Target sequence (hydroxymethylglutaryl-CoA reductase from a Chloroflexota bacterium, possibly a single domain): MLLIPPALLSKLYVKGSLNCSPENSEFKLKNVLAPSTIIGFEKVEVDGAPYPLDKVLLSKKNSVRLAASVTPQAPFLLNINEEVKVTLEGLKLSPGFHRIALHLESKEVGEVEIPVEDTVWES

Starting antibody Fv: VH: EVKLHQSGAELVNPGASVKISCKAPGYSFTSSWMEWVKQRPGHGLEWIGEIYPRDGRTNYNEKFKDKATFTADTSSNTAYMQLSSLTSDDSAVYYCAKELFLYWGQGTTVTVSS VL: DIELTQSPSSMYASLGERVTITCKASQDIINFLNWFQQKPGKSPKTLIYHASFLFDGVPSRFSGSGSGQDYSLIISSLEFEDMGIYYCLQIFTEPFTFGGGTKLELK

This is the structural model for those sequences.
């Protein structure tokens, strides 16, 4: 199995977009690589620990989907040059370096692990 | 649609340096990599490297690491490529591109005088 | 580095002809291959991304196909405005590399 290089997948993350609000953490991805019909999420990890998929929201324009609701019968489309905001409900990140990983399946490219690595700054 | 605007043509002496600019819309400038590409007649298109303007990270094609230097100014949404120690081989059209080459600037012609 | 070999390097074709341009990669790039058109005096313009997907605003007579190492750009019915040079690009791994180009001229 030929794997997509992690360096290439890291280009999807909009660096500096990892942000903590009082109730949630969120970040942005921009699809610059390939059209993606996301047909499921295997897991989302925060600093190596699994995070519940029913607390992960995918937002683009005027629509919001739970990652848990994404199936082959109800896929999530992310077209080229589209942004999606990923919200981790109830997650509050301490200041410092954090690593988030999205493990998902795309109809077009197969299983993918999208790395999101950034620093949360104390304000 | 991301519109990129590059600085004008340059005529420069051998051994000198030149700095080319590329301005992007603010919503695009800091949210993705900017690529730099060289085009010479008979040599096609060559990727020089890239910069992430928000934090200044760079990746250079090894072929160009001693020739090109990238910088970015987020206050003006403008990226720069400096070419040093110019020779006739550096005479080319140089492009900036955004969103992994989906959008291209108009090009900047650099001519190194003989 | 991944080498992309385009064929043919140049060709003549008549209006209305079906044109096929090929790009062979030196290794499997799992469809991370884009196609560009460059008209004289202009910058490149994206036609196809990820081997087969049509970029916004590009006429439907353009299509892309292929997988692994072997990719093609197809113009189903050539129009006068399609004259120019066509390039493939792999974005699978750095350094990103372009094919040598295919010059398409009216017969």
């Amino acid at each position: 199995m030929l794997l997509i290089p992690p360096a290439l997948l890291s280009k999807l993350y909009v660096k500096g977009s990892l942000n903590c609000s009082p109730e949630n953490s969120e970040f942005k991805l921009k699809n610059v690589l390939a059209p993606s019909t996301i047909i499921g999420f295997e897991k989302v990890e925060v600093d190596g620990a699994p995070y519940p998929l029913d607390k992960v929201l995918l937002s683009k324009k005027n629509s919001v989907r739970l990652a848990a609701s994404v199936t082959p019968q109800a896929p999530f489309l992310l077209n080229i040059n589209e942004e999606v905001k990923v919200t981790l409900e109830g997650l509050k990140l301490s200041p410092g370096f954090h690593r988030i990983a999205l493990h998902l399946e795309s109809k077009e490219v197969g299983e993918v692990e999208i790395p999101v690595e950034d620093t949360v700054w104390e304000s | 649609e991301v519109k990129l605007h590059q600085s004008g043509a340059e005529l420069v002496n051998p051994g000198a340096s030149v700095k080319i600019s590329c301005k992007a819309p603010g919503y695009s400038f800091t949210s993705s990599w900017m690529e730099w590409v060289k085009q010479r007649p008979g040599h096609g298109l060559e990727w020089i490297g890239e910069i992430y303007p928000r934090d200044g990270r760079t990746n250079y094609n090894e072929k160009f690491k001693d020739k090109a230097t990238f910088t970015a100014d987020t206050s003006s949404n403008t990226a720069y490529m400096q070419l040093s120690s110019l020779t006739s081989d550096d005479s080319a059209v140089y492009y900036c591109a955004k969103e992994l080459f989906l959008y291209w600037g108009q090009g900047t012609t650099v001519t190194v005088s003989s | 580095d991944i080498e992309l070999t385009q064929s043919p390097s140049s060709m003549y074709a008549s209006l209305g002809e079906r044109v096929t341009i090929t790009c062979k990669a030196s290794q499997d790039i799992i469809n991370f291959l884009n196609w560009f058109q460059q008209k004289p005096g202009k910058s490149p313009k994206t036609l196809i991304y990820h081997a087969s997907f049509l970029f916004d605003g590009v006429p439907s007579r353009f299509s892309g196909s292929g997988s692994g190492q072997d990719y093609s750009l197809i113009i189903s019915s050539l129009e006068f405005e399609d004259m120019g040079i066509y390039y493939c690009l792999q974005i699978f791994t750095e350094p990103f590399t372009f094919g040598g180009g295919t010059k398409l001229e009216l017969k």

The site combined a largely hydrophobic N-terminal stretch (Leu2 to Pro5, and Leu8), a second nonpolar patch (Val32 to Pro35, with Ile80 and the polar Asn81 nearby) and the basic residues Lys11, Lys15 and Lys30. At the start, the light chain (LC) covered much of the nonpolar surface, while the heavy chain (HC) made most of the contacts with the lysines. Antibody residues are labelled HC or LC and numbered sequentially along each chain; unlabelled residues belong to the target.

All structures and binding outcomes here are predictions, with no affinity measurements behind them. Each trial was compared with the baseline, the best design up to that point.

## Trial 1: HC 99

The predicted effect of HC Glu99→Asp, in CDR-H3, was neutral, and the baseline was unchanged. Although shorter by a methylene, the aspartate still formed the salt bridge with Lys30 and lay against Val32. Either acid appeared able to reach the lysine.

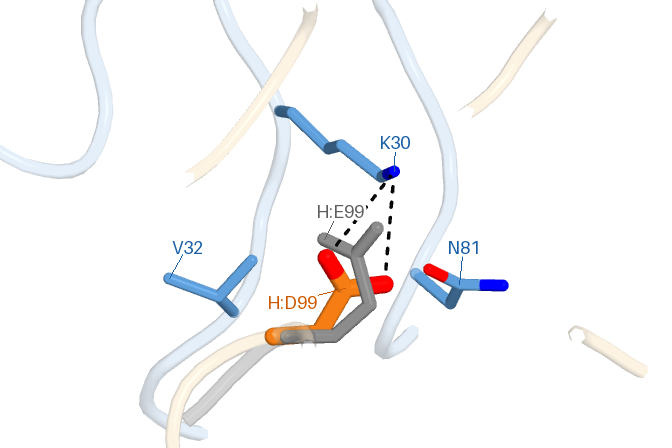
HC Glu99→Asp beside target Lys30, Val32 and Asn81, with the old side chain in gray, the new one in orange and target residues in blue. The close-ups each come from a single predicted structure, whose polar contacts are dashed; the discussion ignores those that don't recur across predictions.

## Trial 2: LC 50 and 91

LC His50→Leu/Ile91→Trp had a strongly negative predicted effect and was discarded. LC His50 in CDR-L2 had rested on Ala34 and Pro35, and LC Ile91 in CDR-L3 had only grazed Leu8 and Leu33. The variant could not be placed reliably on the target. A bulky indole may have crowded the interface, but the loss of the histidine could also have been responsible.

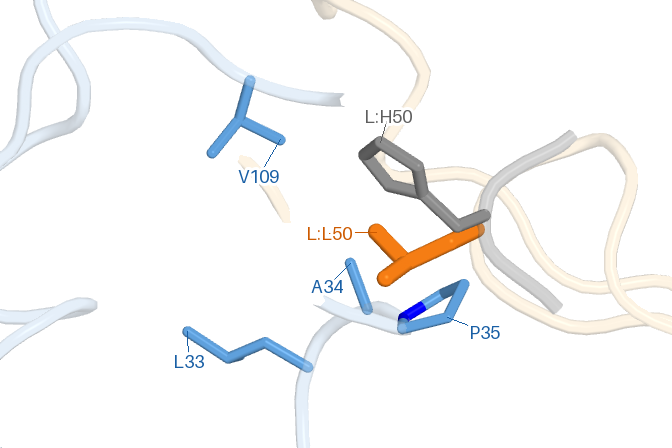
LC His50→Leu, overlaid on the baseline pose, near target Leu33, Ala34, Pro35 and Val109.

## Trial 3: HC 55 and 100

For HC Asp55→Ser/Leu100→Pro, the predicted effect was negative, so the baseline stood. HC 55 in CDR-H2 was at the margin of Lys15 with either side chain. HC Leu100 in CDR-H3 had spanned Lys11, Val32 and Leu33, whereas proline reached only Val32. Some contacts formed elsewhere, but the hydrogen bond from HC Tyr103 to Asn81 disappeared. The short, backbone-constraining proline was the likelier cause, though it was not tested alone.

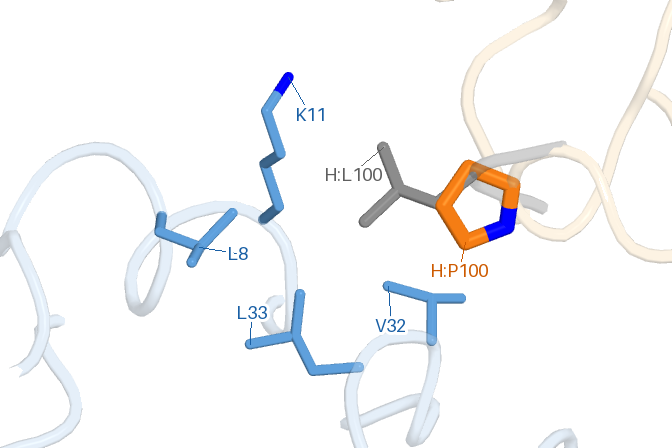
HC Leu100→Pro with target Leu8, Lys11, Val32 and Leu33.

## Trial 4: HC 31 and 55, LC 53

HC Ser31→Lys/Asp55→Trp/LC Phe53→Tyr was rejected, with a large negative predicted effect. In the baseline, HC Ser31 in CDR-H1 touched Val14 and hydrogen-bonded to Lys30, HC Asp55 bordered Lys15, and LC Phe53 in CDR-L2 lay on Pro35. No dependable pose emerged for the variant. Repulsion between the new lysine and Lys30 was plausible, but could not be separated from the effects of the aromatic replacements.

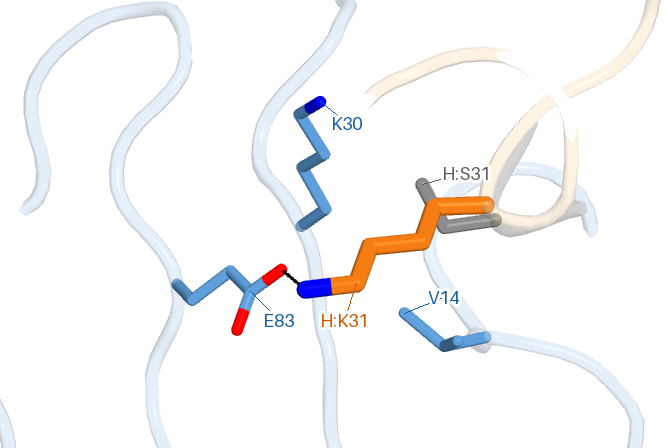
HC Ser31→Lys with target Val14, Lys30 and Glu83.

## Trial 5: HC 55, LC 30

HC Asp55→Ser/LC Ile30→Leu produced a positive predicted effect and became the baseline. The serine, like the aspartate, only brushed Lys15. In CDR-L1, LC Leu30 kept the isoleucine's contacts with Leu2 and Ile4 and added Leu3, while LC His50 lost Pro35. Leucine branches farther from the backbone, which may have suited the hydrophobic N-terminus, although the gain could be assigned only to the pair.

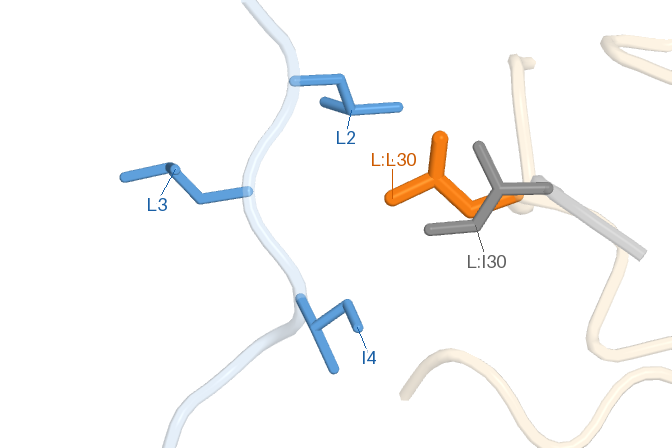
LC Ile30→Leu against target Leu2, Leu3 and Ile4.

## Trial 6: LC 49

The framework replacement LC Tyr49→Arg was predicted to have a negative effect and was not kept. The tyrosine had covered Ala34, Pro35 and Ile80; arginine retained only Ile80. LC His50 gained Val109, but HC Leu100 and LC Phe32 lost Leu33, and HC Leu102 lost Ile80. In this setting, exchanging a flat ring for a flexible, charged chain seemed to loosen packing across the nonpolar patch.

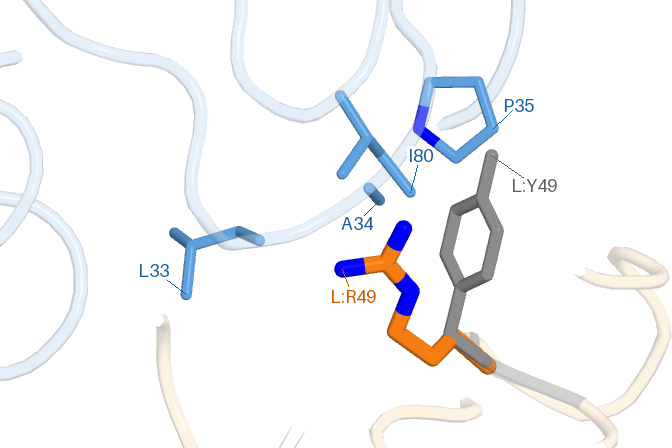
LC Tyr49→Arg with target Leu33, Ala34, Pro35 and Ile80.

## Trial 7: HC 57

With HC Arg57→Glu in CDR-H2, the predicted effect was positive, and the variant took over as the baseline. The arginine had sat near the like-charged Lys15 in the starting design and had no stable target contact by this stage. Glutamate formed a salt bridge with that lysine. The benefit of this single replacement probably came from the new attraction, the removal of a positive charge near a basic surface, or both.

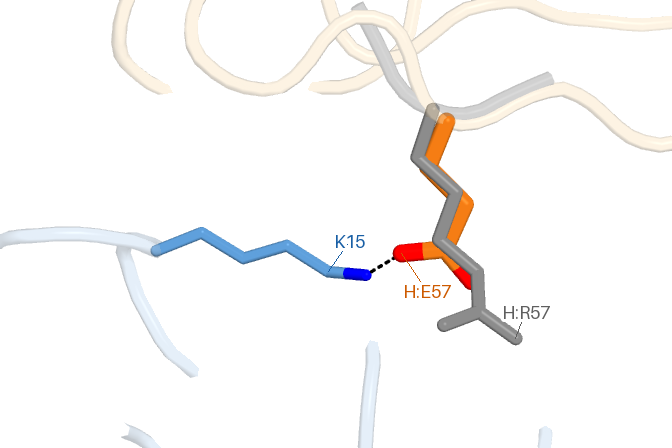
HC Arg57→Glu beside target Lys15.

## Trial 8: HC 59, LC 28 and 92

HC Asn59→Ser/LC Asp28→Glu/Phe92→Ile was neutral in its predicted effect and was not adopted. HC 59 gave up a glancing contact with Lys11, and LC 28 no longer rested on Leu2. In CDR-L3, LC Ile92 kept Pro5 but lacked the phenylalanine's reach to Leu2. These contacts, near the target's N-terminal tip in the case of Leu2, appeared dispensable.

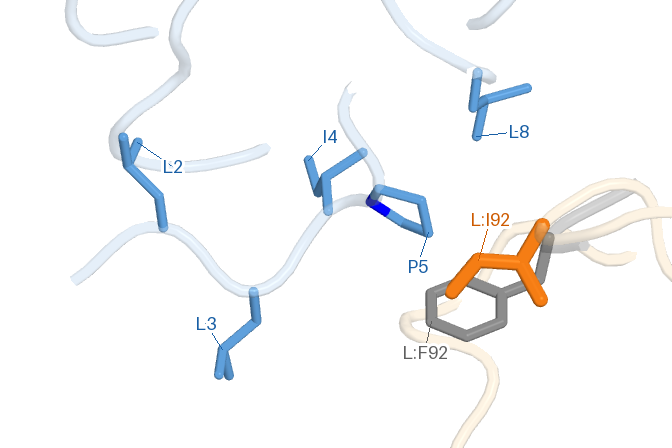
LC Phe92→Ile with target Leu2, Leu3, Ile4, Pro5 and Leu8.

## Trial 9: HC 52

HC Tyr52→Gln in CDR-H2 made essentially no predicted difference, leaving the baseline in place. Glutamine still lay against Lys15 but lacked the tyrosine's hydrogen bond to its backbone. HC Arg54 and HC Ser55 gained contact with Lys15, and HC Ser31 with Val14. Meanwhile, HC Trp33 lost Lys15, the HC Glu57 salt bridge broke, and LC Leu30 lost Ile4. The gains and losses apparently balanced.

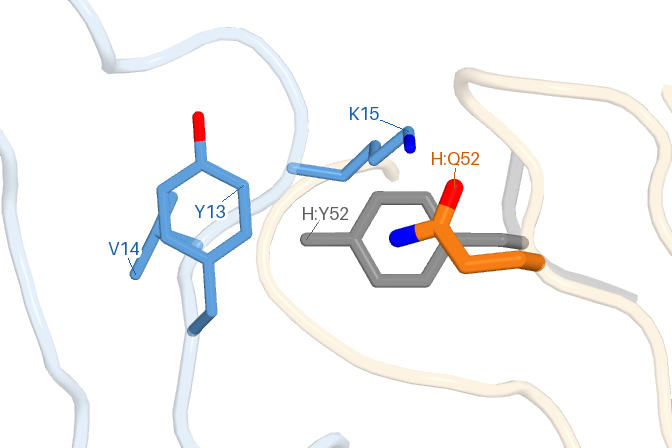
HC Tyr52→Gln with target Tyr13, Val14 and Lys15.

## Trial 10: HC 57 and 103, LC 96

A negative predicted effect followed HC Glu57→Ile/Tyr103→Ser/LC Phe96→Lys, and the variant was dropped. HC Ile57 could not form the salt bridge with Lys15, and HC Ser103 lost the tyrosine's hydrogen bond to Asn81. In CDR-L3, LC Lys96 put a positive charge beside Lys11, which the phenylalanine had only skimmed. Each change was chemically unpromising, but their shares of the loss were unresolved.

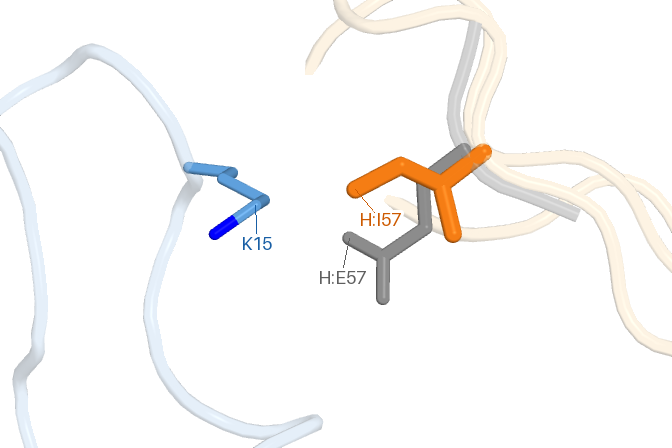
HC Glu57→Ile beside target Lys15.

## Trial 11: HC 52 and 99, LC 49

Combining HC Tyr52→Gln/Glu99→Asp/LC Tyr49→Arg gave a positive predicted effect, and all three were carried into the baseline. HC Asp99 preserved the contacts with Lys30 and Val32. HC Gln52 again lay on Lys15 without the backbone hydrogen bond, joined by HC Arg54 and HC Ser55, as HC Trp33 and HC Glu57 lost their hold on that lysine.

LC Arg49 behaved differently from trial 6. It gave up the tyrosine's packing on Ala34, Pro35 and Ile80 but hydrogen-bonded to the backbone of Val32, and the neighboring losses seen earlier did not recur. Singly, on earlier baselines, these replacements had been neutral or negative. The gain therefore seemed to depend on context, perhaps because the surrounding changes let the arginine reach a backbone partner.

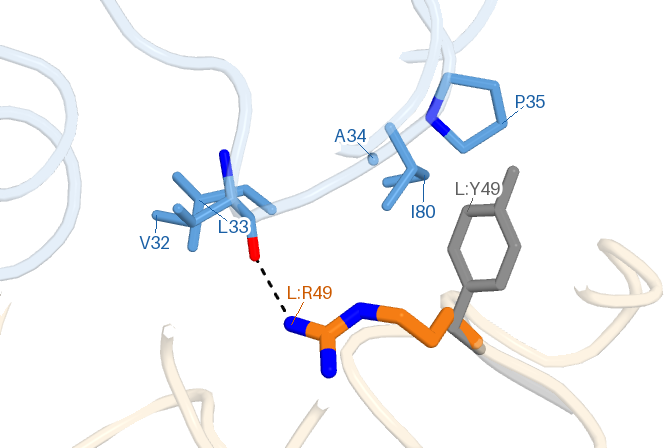
LC Tyr49→Arg with target Val32, Leu33, Ala34, Pro35 and Ile80.

## Trial 12: HC 31, LC 32

The predicted effect of HC Ser31→His/LC Phe32→Tyr was strongly negative, and neither was retained. HC His31 exchanged the hydrogen bond to Lys30 for packing on Val14 and a main-chain hydrogen bond with Lys15. In CDR-L1, LC Tyr32 kept Ile4 and Leu8 but lost Leu33, possibly because its hydroxyl suited the nonpolar surface poorly. HC Trp33 also lost Lys11, HC Ser55 lost Lys15 and LC Asp28 lost Leu2, suggesting a wider shift that either replacement might have caused.

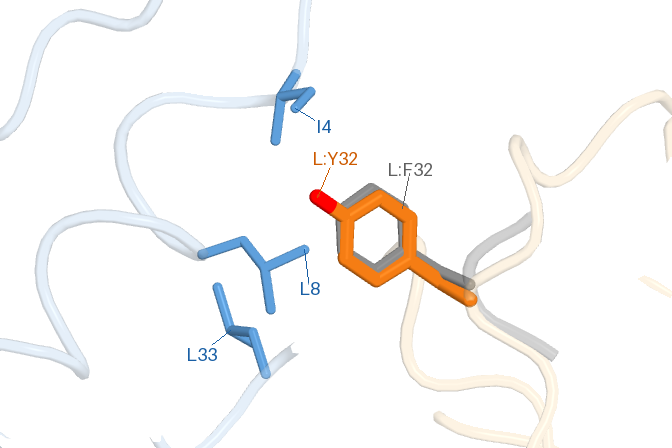
LC Phe32→Tyr with target Ile4, Leu8 and Leu33.

## Trial 13: HC 30 and 100, LC 30

HC Thr30→Met/Leu100→Ile/LC Leu30→Met had a negative predicted effect, and the baseline held. HC 30 made no lasting target contact with either residue, and LC Met30 preserved the packing on Leu2, Leu3 and Ile4. Like proline earlier, HC Ile100 kept Val32 but lost Lys11 and Leu33; HC Arg54 also lost Lys15. The recurring pattern suggested that leucine's shape mattered at HC 100, beyond hydrophobicity alone.

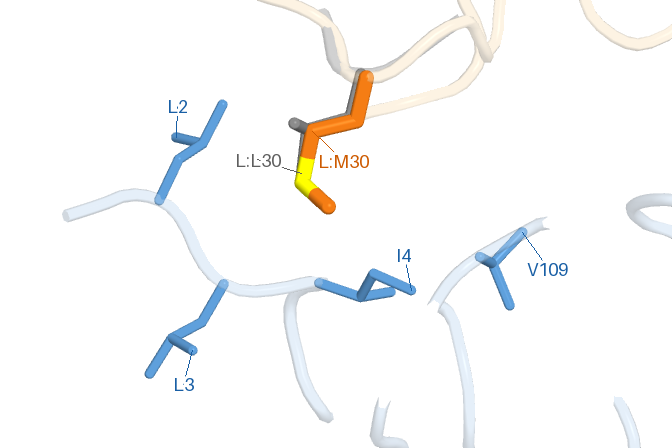
LC Leu30→Met with target Leu2, Leu3, Ile4 and Val109.

## Trial 14: HC 102

HC Leu102→Arg in CDR-H3 was negative in its predicted effect and was set aside. The leucine had nestled against Ile80 and Asn81, whereas arginine made only slight contact with Asn81. LC Phe55 picked up Ile80, and LC Leu30 lost Ile4. The charged side chain was probably a poor substitute for compact nonpolar packing here.

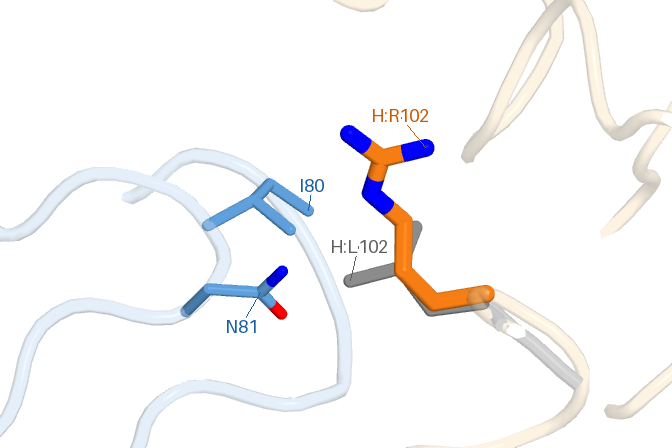
HC Leu102→Arg with target Ile80 and Asn81.

## Trial 15: HC 31 and 32, LC 53

HC Ser31→Thr/Ser32→Phe/LC Phe53→Leu carried a large negative predicted effect and was not taken forward. HC Thr31 touched Val14 but lost the hydrogen bond to Lys30. HC Phe32 pressed against Val14, Lys30 and Val32, where serine had only bordered Lys11 and Val32. LC Leu53 kept Pro35 and added Ile80, and other LC contacts formed with Ala34 and Pro35. However, HC Asp99 lost Val32, HC Ser55 lost Lys15, and the hydrogen bond from HC Tyr103 to Asn81 broke. Added bulk in CDR-H1 may have displaced better-fitting interactions.

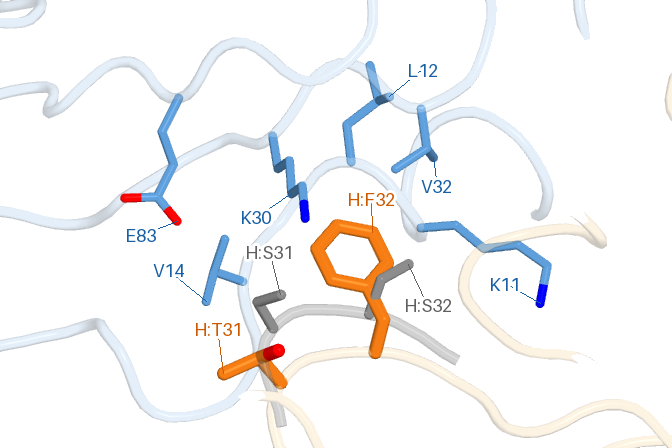
HC Ser31→Thr/Ser32→Phe with target Lys11, Leu12, Val14, Lys30, Val32 and Glu83.

## Final design and site preferences

The best design came from trial 11 and carried HC Tyr52→Gln/Asp55→Ser/Arg57→Glu/Glu99→Asp/LC Ile30→Leu/Tyr49→Arg. Its predicted binding was far better than that of the start, and its interface was modelled with confidence.

Final sequence: VH: EVKLHQSGAELVNPGASVKISCKAPGYSFTSSWMEWVKQRPGHGLEWIGEIQPRSGETNYNEKFKDKATFTADTSSNTAYMQLSSLTSDDSAVYYCAKDLFLYWGQGTTVTVSS VL: DIELTQSPSSMYASLGERVTITCKASQDILNFLNWFQQKPGKSPKTLIRHASFLFDGVPSRFSGSGSGQDYSLIISSLEFEDMGIYYCLQIFTEPFTFGGGTKLELK

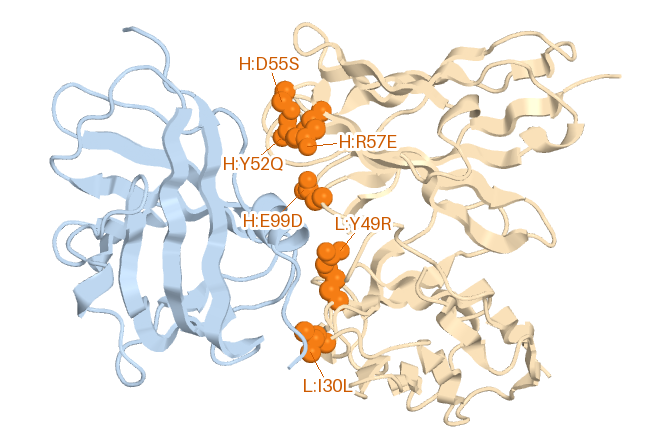
The final complex, with the target in pale blue, the antibody in pale orange and side chains that differ from the start as orange spheres.

The predictions favored acidic side chains facing the target's lysines. Asp or Glu at HC 99 paired with Lys30, while HC Glu50 and LC Glu94, neither of them varied, paired with Lys11 alongside the packing of HC Trp33. Glu was preferred to Arg at HC 57, even though its salt bridge was absent from the final model, where HC Gln52, HC Arg54 and HC Ser55 surrounded Lys15.

On the nonpolar surfaces, the predictions favored well-fitted hydrophobic residues: HC Leu100 across Lys11, Val32 and Leu33, HC Leu102 on Ile80, LC Leu30 on Leu2 to Ile4, and LC Phe32 on Ile4, Leu8 and Leu33. Hydrogen bonds from HC Ser31 to Lys30 and HC Tyr103 to Asn81 completed the interface. Arg at LC 49 was favored only in the combination where it reached the Val32 backbone.

The predictions disfavored Arg at HC 102 and variants that placed a new lysine near Lys11 or Lys30, reshaped HC Leu100 or enlarged HC Ser31. Those last three patterns came from combined replacements and were correspondingly less certain.